Side-chain requirements of a minibinder for a DUF1440 protein

A surface built mainly from alanine, leucine, valine and threonine poses a particular chemical problem: it offers few polar groups with which to fix a partner in place. The target considered here, a DUF1440 domain-containing protein from Saccharopolyspora, presents such a surface along its helices. The binder is a 63-residue minibinder that meets it with two helices of its own. All structures and effects on binding described here are predicted by computation, not measured.

Target sequence: MTHLLRGLAAGAAGTTALNTATYLDMVLRGRPASSTPEETVRSAERIANTSLGSEAAESAGENRRTGVGALLGIGSGLGAGLLHALLRHRLPHAPGPLLALATAAAANAISVVPMTALGVTQPRSWPASSWASDLIPHFVFGVVTAATYDLLGPRSGH

Starting binder sequence: NDDEVERDTIIFRFMQLYFDQQMFLIMKKGGGEETERKLFETITKLLKFNKKMAKRFLKYKEQ

Computed backbone of the complex, before any changes:
């Protein structure tokens, strides 16, 4: 089994666990879904001077933005899983918790840095609840991704 | 044996994405208590599947 297959499977598990944690938080606290993924897509549309929907099809445009945002989330989670595979390959004896934290930090940066650069969010102004709603799911991602990668065996063939 | 591990790894990956999509659709529809019930049911199925697969992967490592 290749590092690619292990990394993608680990990233998929991590993404699903992250979203599980997020959806549980939404349900248990009754909070609304973040519009940040849609706002990121709108900012990218503005910079690229394009639109995913017309004014006459405003609801269709929003559905497309929601879909693109969801695909970006899946893609970034799979990418962070591949990064974890690379880290474990380069550091085969590193403590599992260290790599879990590194993967969590990378996943968090992948989601937050582009949004900050596009002006969608400003982490400096986040209340403690927003920091918790961001950091906890990414910690879950890192732990699940790392545990899944190690569970799938030490390494597949070359 | 390696073919079985690779097959199960591919299935595990797709089932993670399947459950992720099911939760997304449940949350997109909304609906209060029905949304909560469906979400908890889906999470329970996911955890049972993950437990079963974890046992299989651990068994492969023992061989």
């Amino acid at each position: 089994m290749t590092h690619l297959l292990r990394g993608l499977a680990a990233g998929a598990a991590g993404t699903t666990a992250l979203n599980t944690a997020t959806y549980l938080d939404m349900v248990l606290r009754g909070r609304p879904a973040s519009s940040t993924p849609e706002e990121t897509v709108r900012s990218a549309e503005r910079i690229a001077n394009t639109s995913l929907g017309s004014e006459a099809a405003e609801s269709a445009g929003e559905n497309r933005r929601t879909g693109v945002g969801a695909l970006l989330g899946i893609g970034s989670g799979l990418g962070a899983g591949l990064l974890h595979a690379l880290l474990r390959h380069r550091l085969p004896h590193a403590p599992g918790p260290l790599l879990a934290l590194a993967t969590a930090a990378a996943a968090n940066a992948i989601s937050v840095v582009p949004m900050t650069a596009l002006g969608v969010t400003q982490p400096r102004s986040w209340p403690a609840s927003s920091w918790a709603s961001d950091l906890i799911p990414h910690f879950v991602f890192g732990v699940v991704t790392a545990a899944t990668y190690d569970l799938l065996g030490p390494r597949s063939g070359h | 044996n390696d073919d079985e591990v690779e097959r199960d790894t591919i299935i595990f990956r797709f089932m993670q994405l399947y459950f992720d999509q099911q939760m997304f659709l449940i949350m997109k529809k909304g609906g209060g208590e029905e949304t909560e019930r469906k979400l908890f049911e889906t999470i329970t199925k996911l955890l049972k599947f993950n437990k079963k697969m974890a046992k299989r992967f651990l068994k492969y490592k023992e061989q």

Each variant is made from, and compared with, the parent sequence, meaning the best design up to that point. Mutations always refer to the binder.

The first variant carries Q16N in the first helix, where Gln16 lies against the target's Ala12 and Ala13 and forms a backbone hydrogen bond with its Thr16. The mutation is predicted to strengthen binding and enters the parent sequence. Asn16 keeps the hydrogen bond and the contact with Ala13. The shorter amide may fit more easily against this stretch of helix, although no added contact explains the gain.

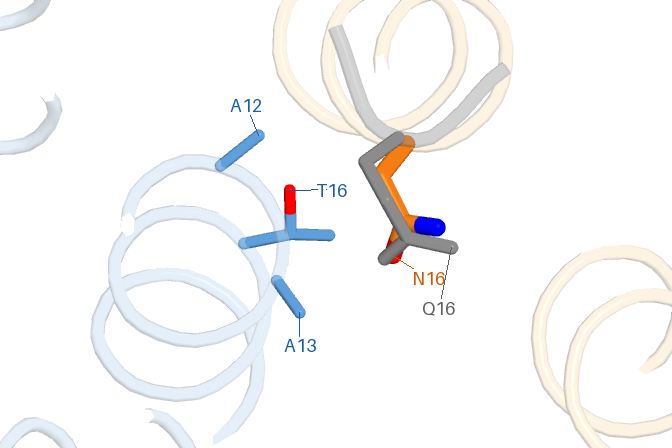
Q16N beside target Ala12, Ala13 and Thr16, with the old side chain in gray, the new one in orange and target residues in blue. Each close-up shows one of several predicted models, with close polar atoms joined by dashes; the text follows the consensus of the predictions, so the two can differ.

V5E and T9V are made together in the same helix. Val5 only grazes the target's Met1, while Thr9 rests against its Met1, Leu5 and Leu152. Predicted affinity increases, and both mutations are carried forward. Glu5 makes fuller contact with Met1 and Val9 keeps the threonine's partners, although binder Ile10 and Lys61 lose contacts. Exchanging a hydroxyl for a methyl plausibly suits these nonpolar neighbors, but the two contributions cannot be separated.

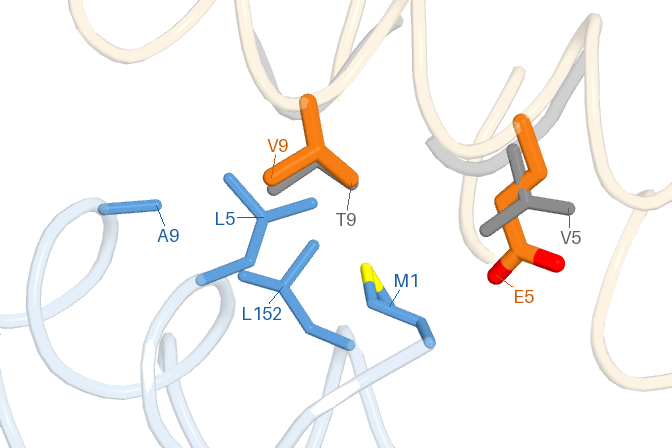
T9V and V5E with target Met1, Leu5, Ala9 and Leu152.

V9N then places an amide where Val9 meets the target's Met1, Leu5 and Leu152. Predicted affinity decreases sharply, so valine stays. No reliable binding arrangement emerges, probably because an amide enclosed by these side chains gives up water without finding hydrogen-bonding partners.

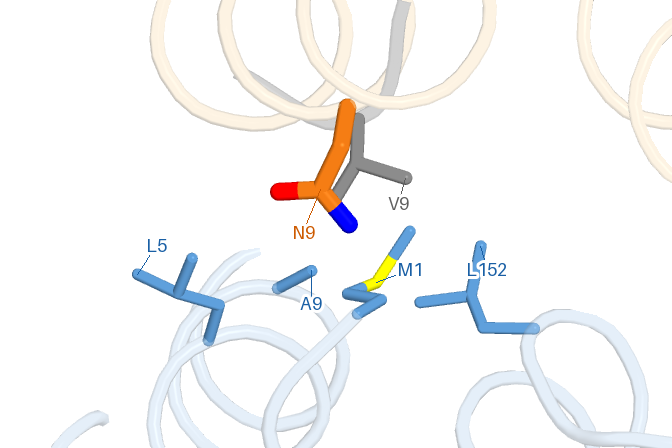
V9N among target Met1, Leu5, Ala9 and Leu152.

One turn along, Phe12 covers the target's Ala9, Ala13 and Thr148. Replacing it through F12H is predicted to weaken binding greatly, and the parent sequence stands. The complex can no longer be modelled with confidence. The smaller, more polar imidazole is presumably a poor cover for a patch of methyl groups.

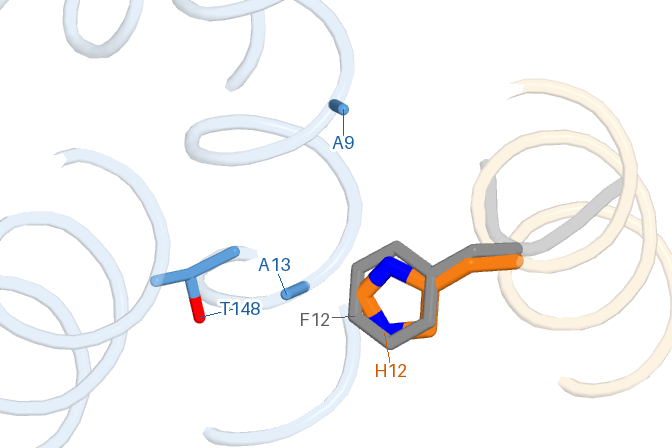
F12H with target Ala9, Ala13 and Thr148.

M27V alters the far end of the first helix, where Met27 reaches the target's Tyr23, Met26 and Val27. This variant is predicted to weaken binding and is set aside. The valine retains Tyr23 and Met26 but loses target Val27, while binder Lys28 picks up target Thr66. A short, branched side chain seems unable to span the patch.

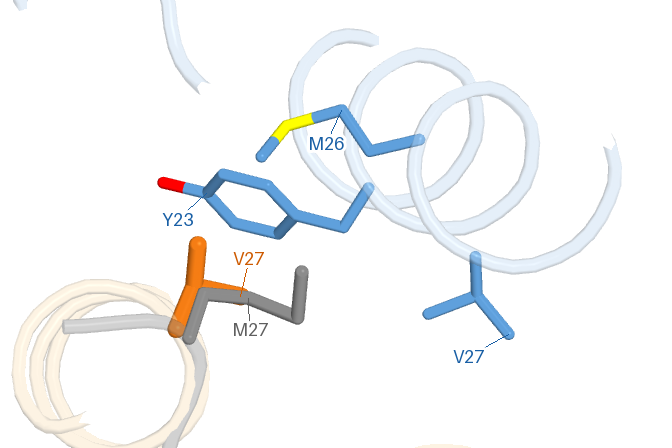
M27V facing target Tyr23, Met26 and Val27.

In the second helix, L39V shortens a leucine that touches the target's Tyr23 and Val27. Predicted affinity decreases, and leucine is retained. Val39 meets only Val27, suggesting that leucine's extra carbon is needed to reach the tyrosine.

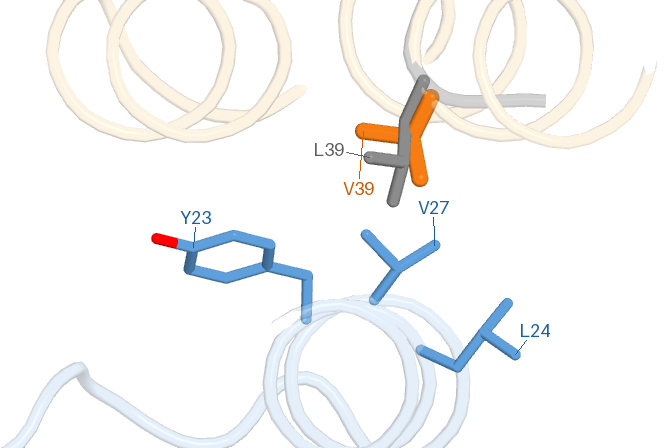
L39V near target Tyr23, Leu24 and Val27.

M27F puts an aromatic ring in place of the methionine lying across target Tyr23, Met26 and Val27. The substitution is predicted to weaken binding and is not adopted. Phe27 keeps all these partners, and binder Lys28 again gains target Thr66, so the contacts do not explain the loss. A rigid ring may follow the surface less closely than a flexible chain.

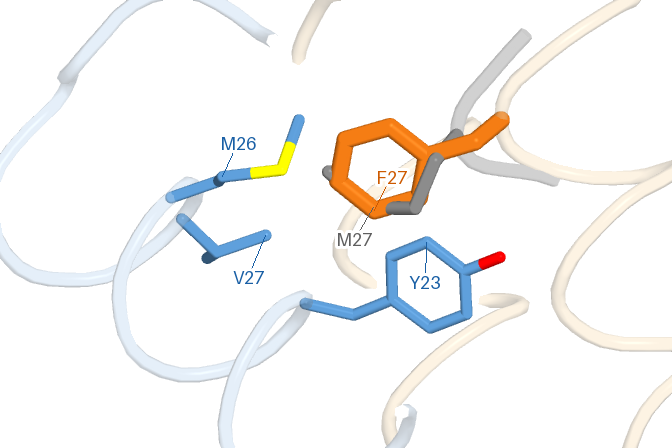
M27F with target Tyr23, Met26 and Val27.

With L39F, the leucine contacting target Tyr23 and Val27 also becomes aromatic. A large decrease in predicted affinity follows, leaving the parent sequence unchanged. The binder shifts, Phe39 now meets the target's Met115 and Val120, and binder Met27, Glu36 and Ile43 lose their respective contacts with target Met26, Val27 and Leu24. The original position apparently lacks room for the ring.

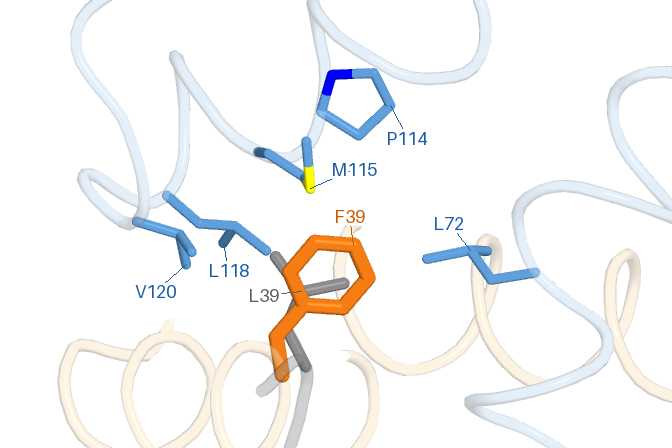
L39F, with the old binder laid onto the new pose, near target Leu72, Pro114, Met115, Leu118 and Val120.

M27D introduces a negative charge where Met27 meets the target's Tyr23, Met26 and Val27. It is predicted to weaken binding severely and is discarded. No dependable pose is found. Aspartate is short and costly to strip of water, both likely handicaps against this largely nonpolar patch.

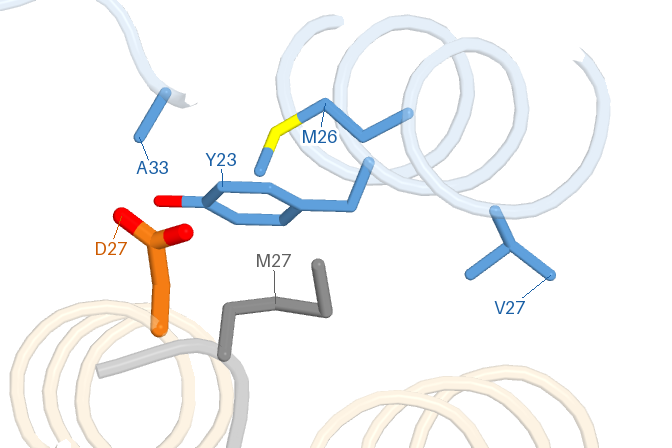
M27D with target Tyr23, Met26, Val27 and Ala33.

Near the binder's amino terminus, E6F replaces a glutamate that leans on the target's Leu5. Predicted affinity decreases markedly, and Glu6 remains. Phe6 touches the same leucine, so the contacts leave the result unexplained. One possibility is that the early part of the helix benefits from a charged, water-facing group.

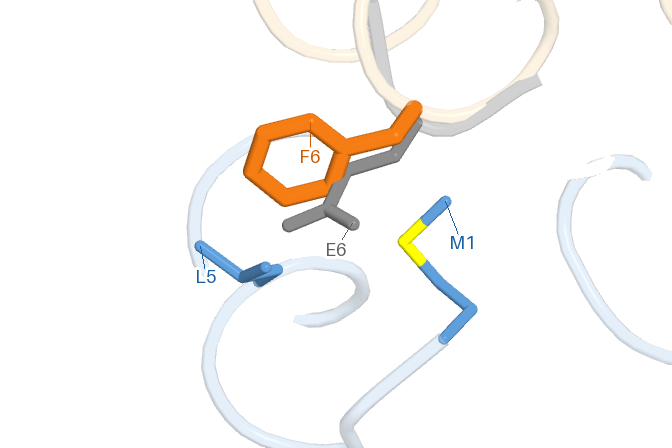
E6F beside target Met1 and Leu5.

The next variant combines E5V, which restores the starting residue, with L58F in the second helix. In the parent sequence, Glu5 touches target Met1 and Leu58 touches target Leu151. The pair is predicted to weaken binding greatly, and neither mutation is kept. Val5 has no steady partner, while Phe58 still meets Leu151. The lost contact, the added bulk or both could be responsible.

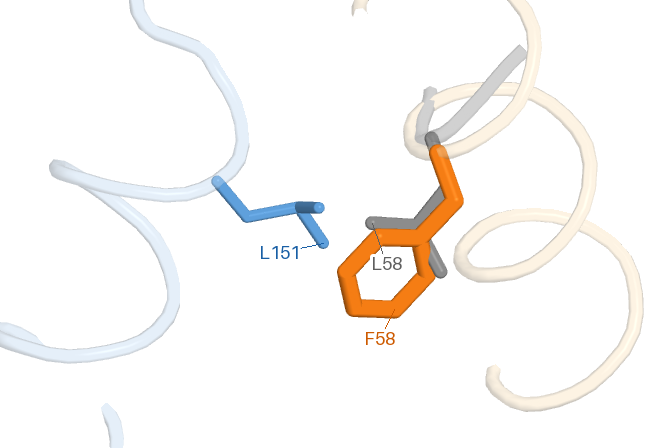
L58F next to target Leu151.

R13L removes a positive charge from the first helix, where Arg13 lies along the target's Leu8 and Ala9. Here predicted affinity increases, and the variant becomes the parent sequence. Leu13 holds the same partners, and binder Ile10, Gln21 and Lys28 gain contacts with target Leu5, Ile74 and Thr66, respectively. An aliphatic residue probably supplies the useful packing without drawing a charge onto a hydrophobic surface.

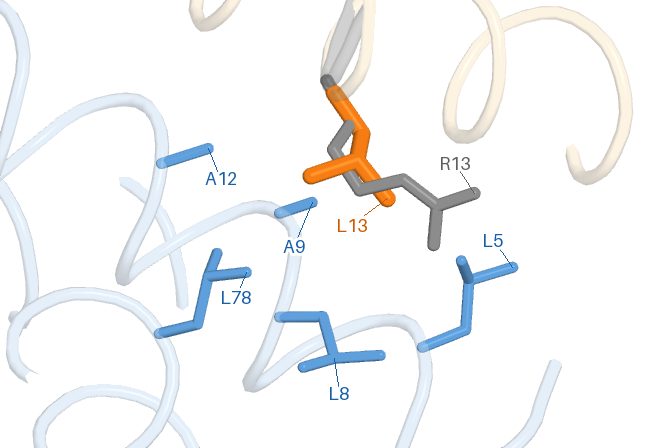
R13L with target Leu5, Leu8, Ala9, Ala12 and Leu78.

F12Q exchanges the ring over target Ala9, Ala13 and Thr148 for a flexible amide. The change is predicted to weaken binding, so phenylalanine stays. Gln12 loses Ala9 and merely brushes Ala13 and Thr148. As with histidine, the position seems to miss a broad nonpolar face.

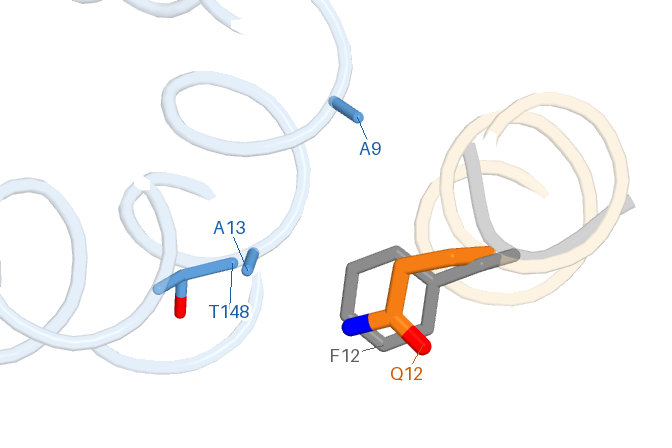
F12Q over target Ala9, Ala13 and Thr148.

V9L enlarges the valine that sits among the target's Met1, Leu5 and Leu152. Predicted affinity decreases, and the mutation is dropped. Leu9 keeps Leu5 and Leu152 but trades Met1 for target Arg6, and binder Gln63 loses its backbone hydrogen bond with target Arg155. Together with the asparagine variant, this suggests that compact shape matters as well as hydrophobicity.

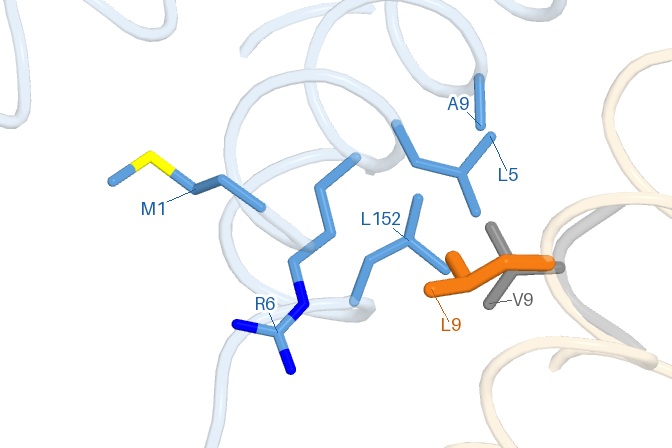
V9L among target Met1, Leu5, Arg6, Ala9 and Leu152.

L13V trims the leucine in contact with target Leu8 and Ala9. Predicted affinity is essentially unchanged, and the parent sequence keeps leucine. Val13 touches only Ala9, while binder Asn16 loses target Ala13 and Gln63 loses its bond with target Arg155. The earlier gain at position 13 may therefore owe more to removing arginine than to leucine's exact shape.

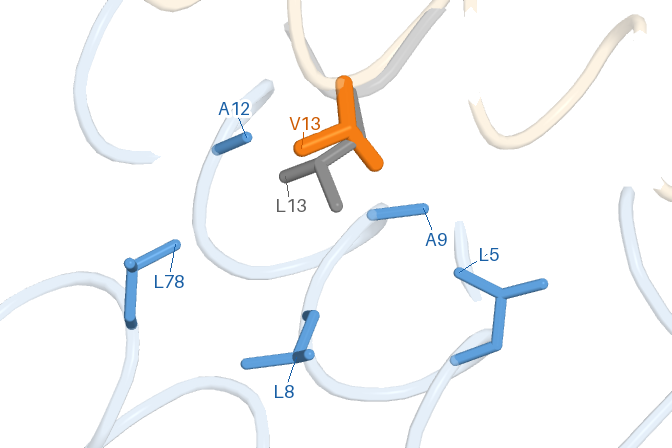
L13V with target Leu5, Leu8, Ala9, Ala12 and Leu78.

L17I and F57Y change one residue in each helix: Leu17 rests on the target's Ala12, and Phe57 on its Leu151 and Leu152. Together they are predicted to weaken binding, and both are left behind. Ile17 only skims target Ala12 and Thr16, Tyr57 keeps both leucines, and binder Lys61 gains a hydrogen bond to the Leu151 backbone. Looser packing at position 17 or a hydroxyl near the leucines could be the cause, but neither is tested alone.

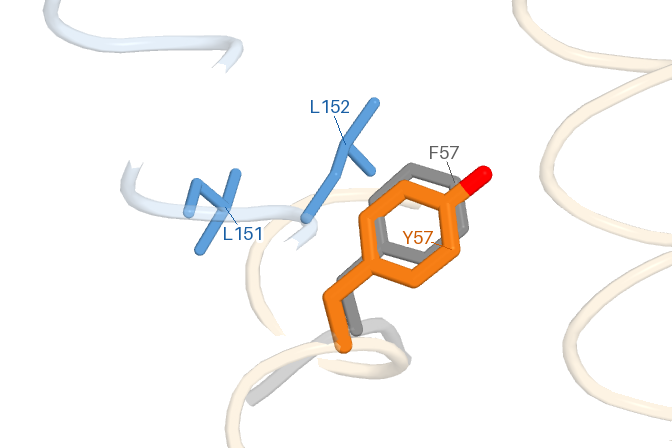
F57Y beside target Leu151 and Leu152.

F12W is paired with M23N, both in the first helix. Phe12 covers target Ala9, Ala13 and Thr148, and Met23 lies against target Thr20 and Tyr23. Predicted affinity decreases, so the parent sequence is retained. Trp12 leaves the alanines and contacts Thr148, Leu151 and Leu152, while Asn23 keeps only Tyr23. Binder Asn16 and Asp20 add packing against target Thr16 and Asn19. The uncovered alanines and the lost Thr20 contact are both plausible costs.

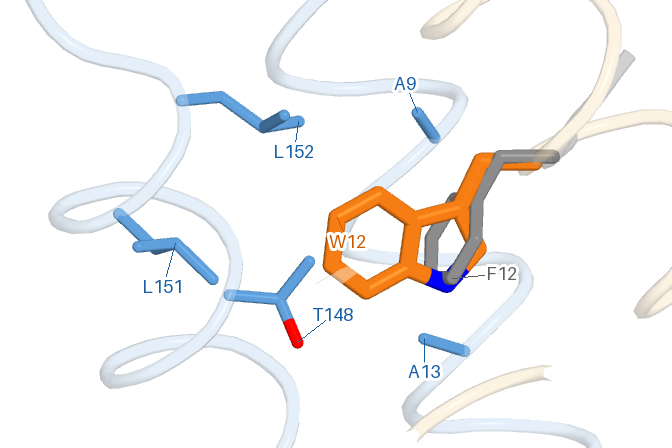
F12W with target Ala9, Ala13, Thr148, Leu151 and Leu152.

M23E substitutes a carboxylate for the methionine touching the target's Thr20 and Tyr23. It is predicted to leave binding about the same and is not carried forward. Glu23 keeps both contacts and hydrogen-bonds to Thr20, while binder Gln21 loses target Ile74. The new bond may just offset the cost of bringing a charge to the interface.

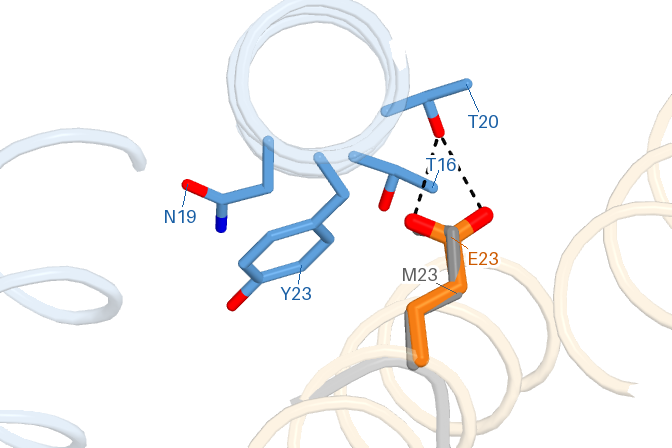
M23E with target Thr16, Asn19, Thr20 and Tyr23.

The best design overall thus carries V5E, T9V, R13L and Q16N. Its predicted affinity is far higher than that of the starting design, and its interface is modelled with confidence.

Final binder sequence: NDDEEERDVIIFLFMNLYFDQQMFLIMKKGGGEETERKLFETITKLLKFNKKMAKRFLKYKEQ

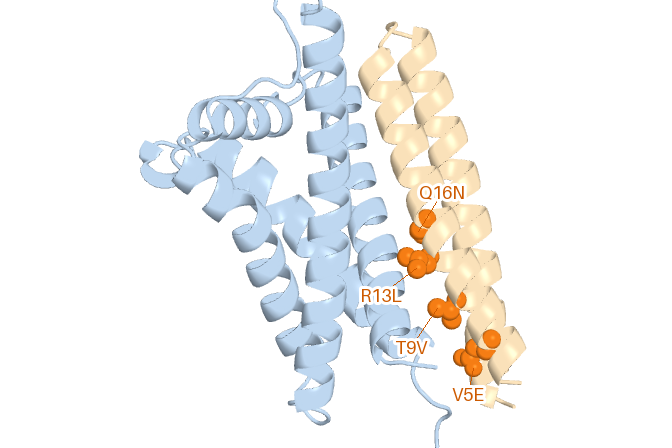
The final complex, with the target in pale blue, the binder in pale orange and the side chains that differ from the start as orange spheres.

For this target, the predictions favor nonpolar side chains closely matched to each patch. In the binder's first helix, these are a compact valine at position 9, phenylalanine at 12 over the target's alanines, leucine or valine at 13, and a flexible methionine at 27. In the second helix, leucine at 39 reaches target Tyr23 and Val27. Binder Phe40, Ile43, Phe57 and Leu58 also carry the modelled interface, although none is varied alone.

Polar groups are favored or tolerated where they find partners: binder Asn16 at target Thr16, Asp20 at target Asn19, and glutamate as an alternative to Met23 at target Thr20. Glutamate is also preferred to phenylalanine at binder position 6. The predictions argue against the polar replacements tried at positions 9, 12 and 27, arginine at 13, shortening at 27 or 39, and extra bulk at 9, 27 or 39.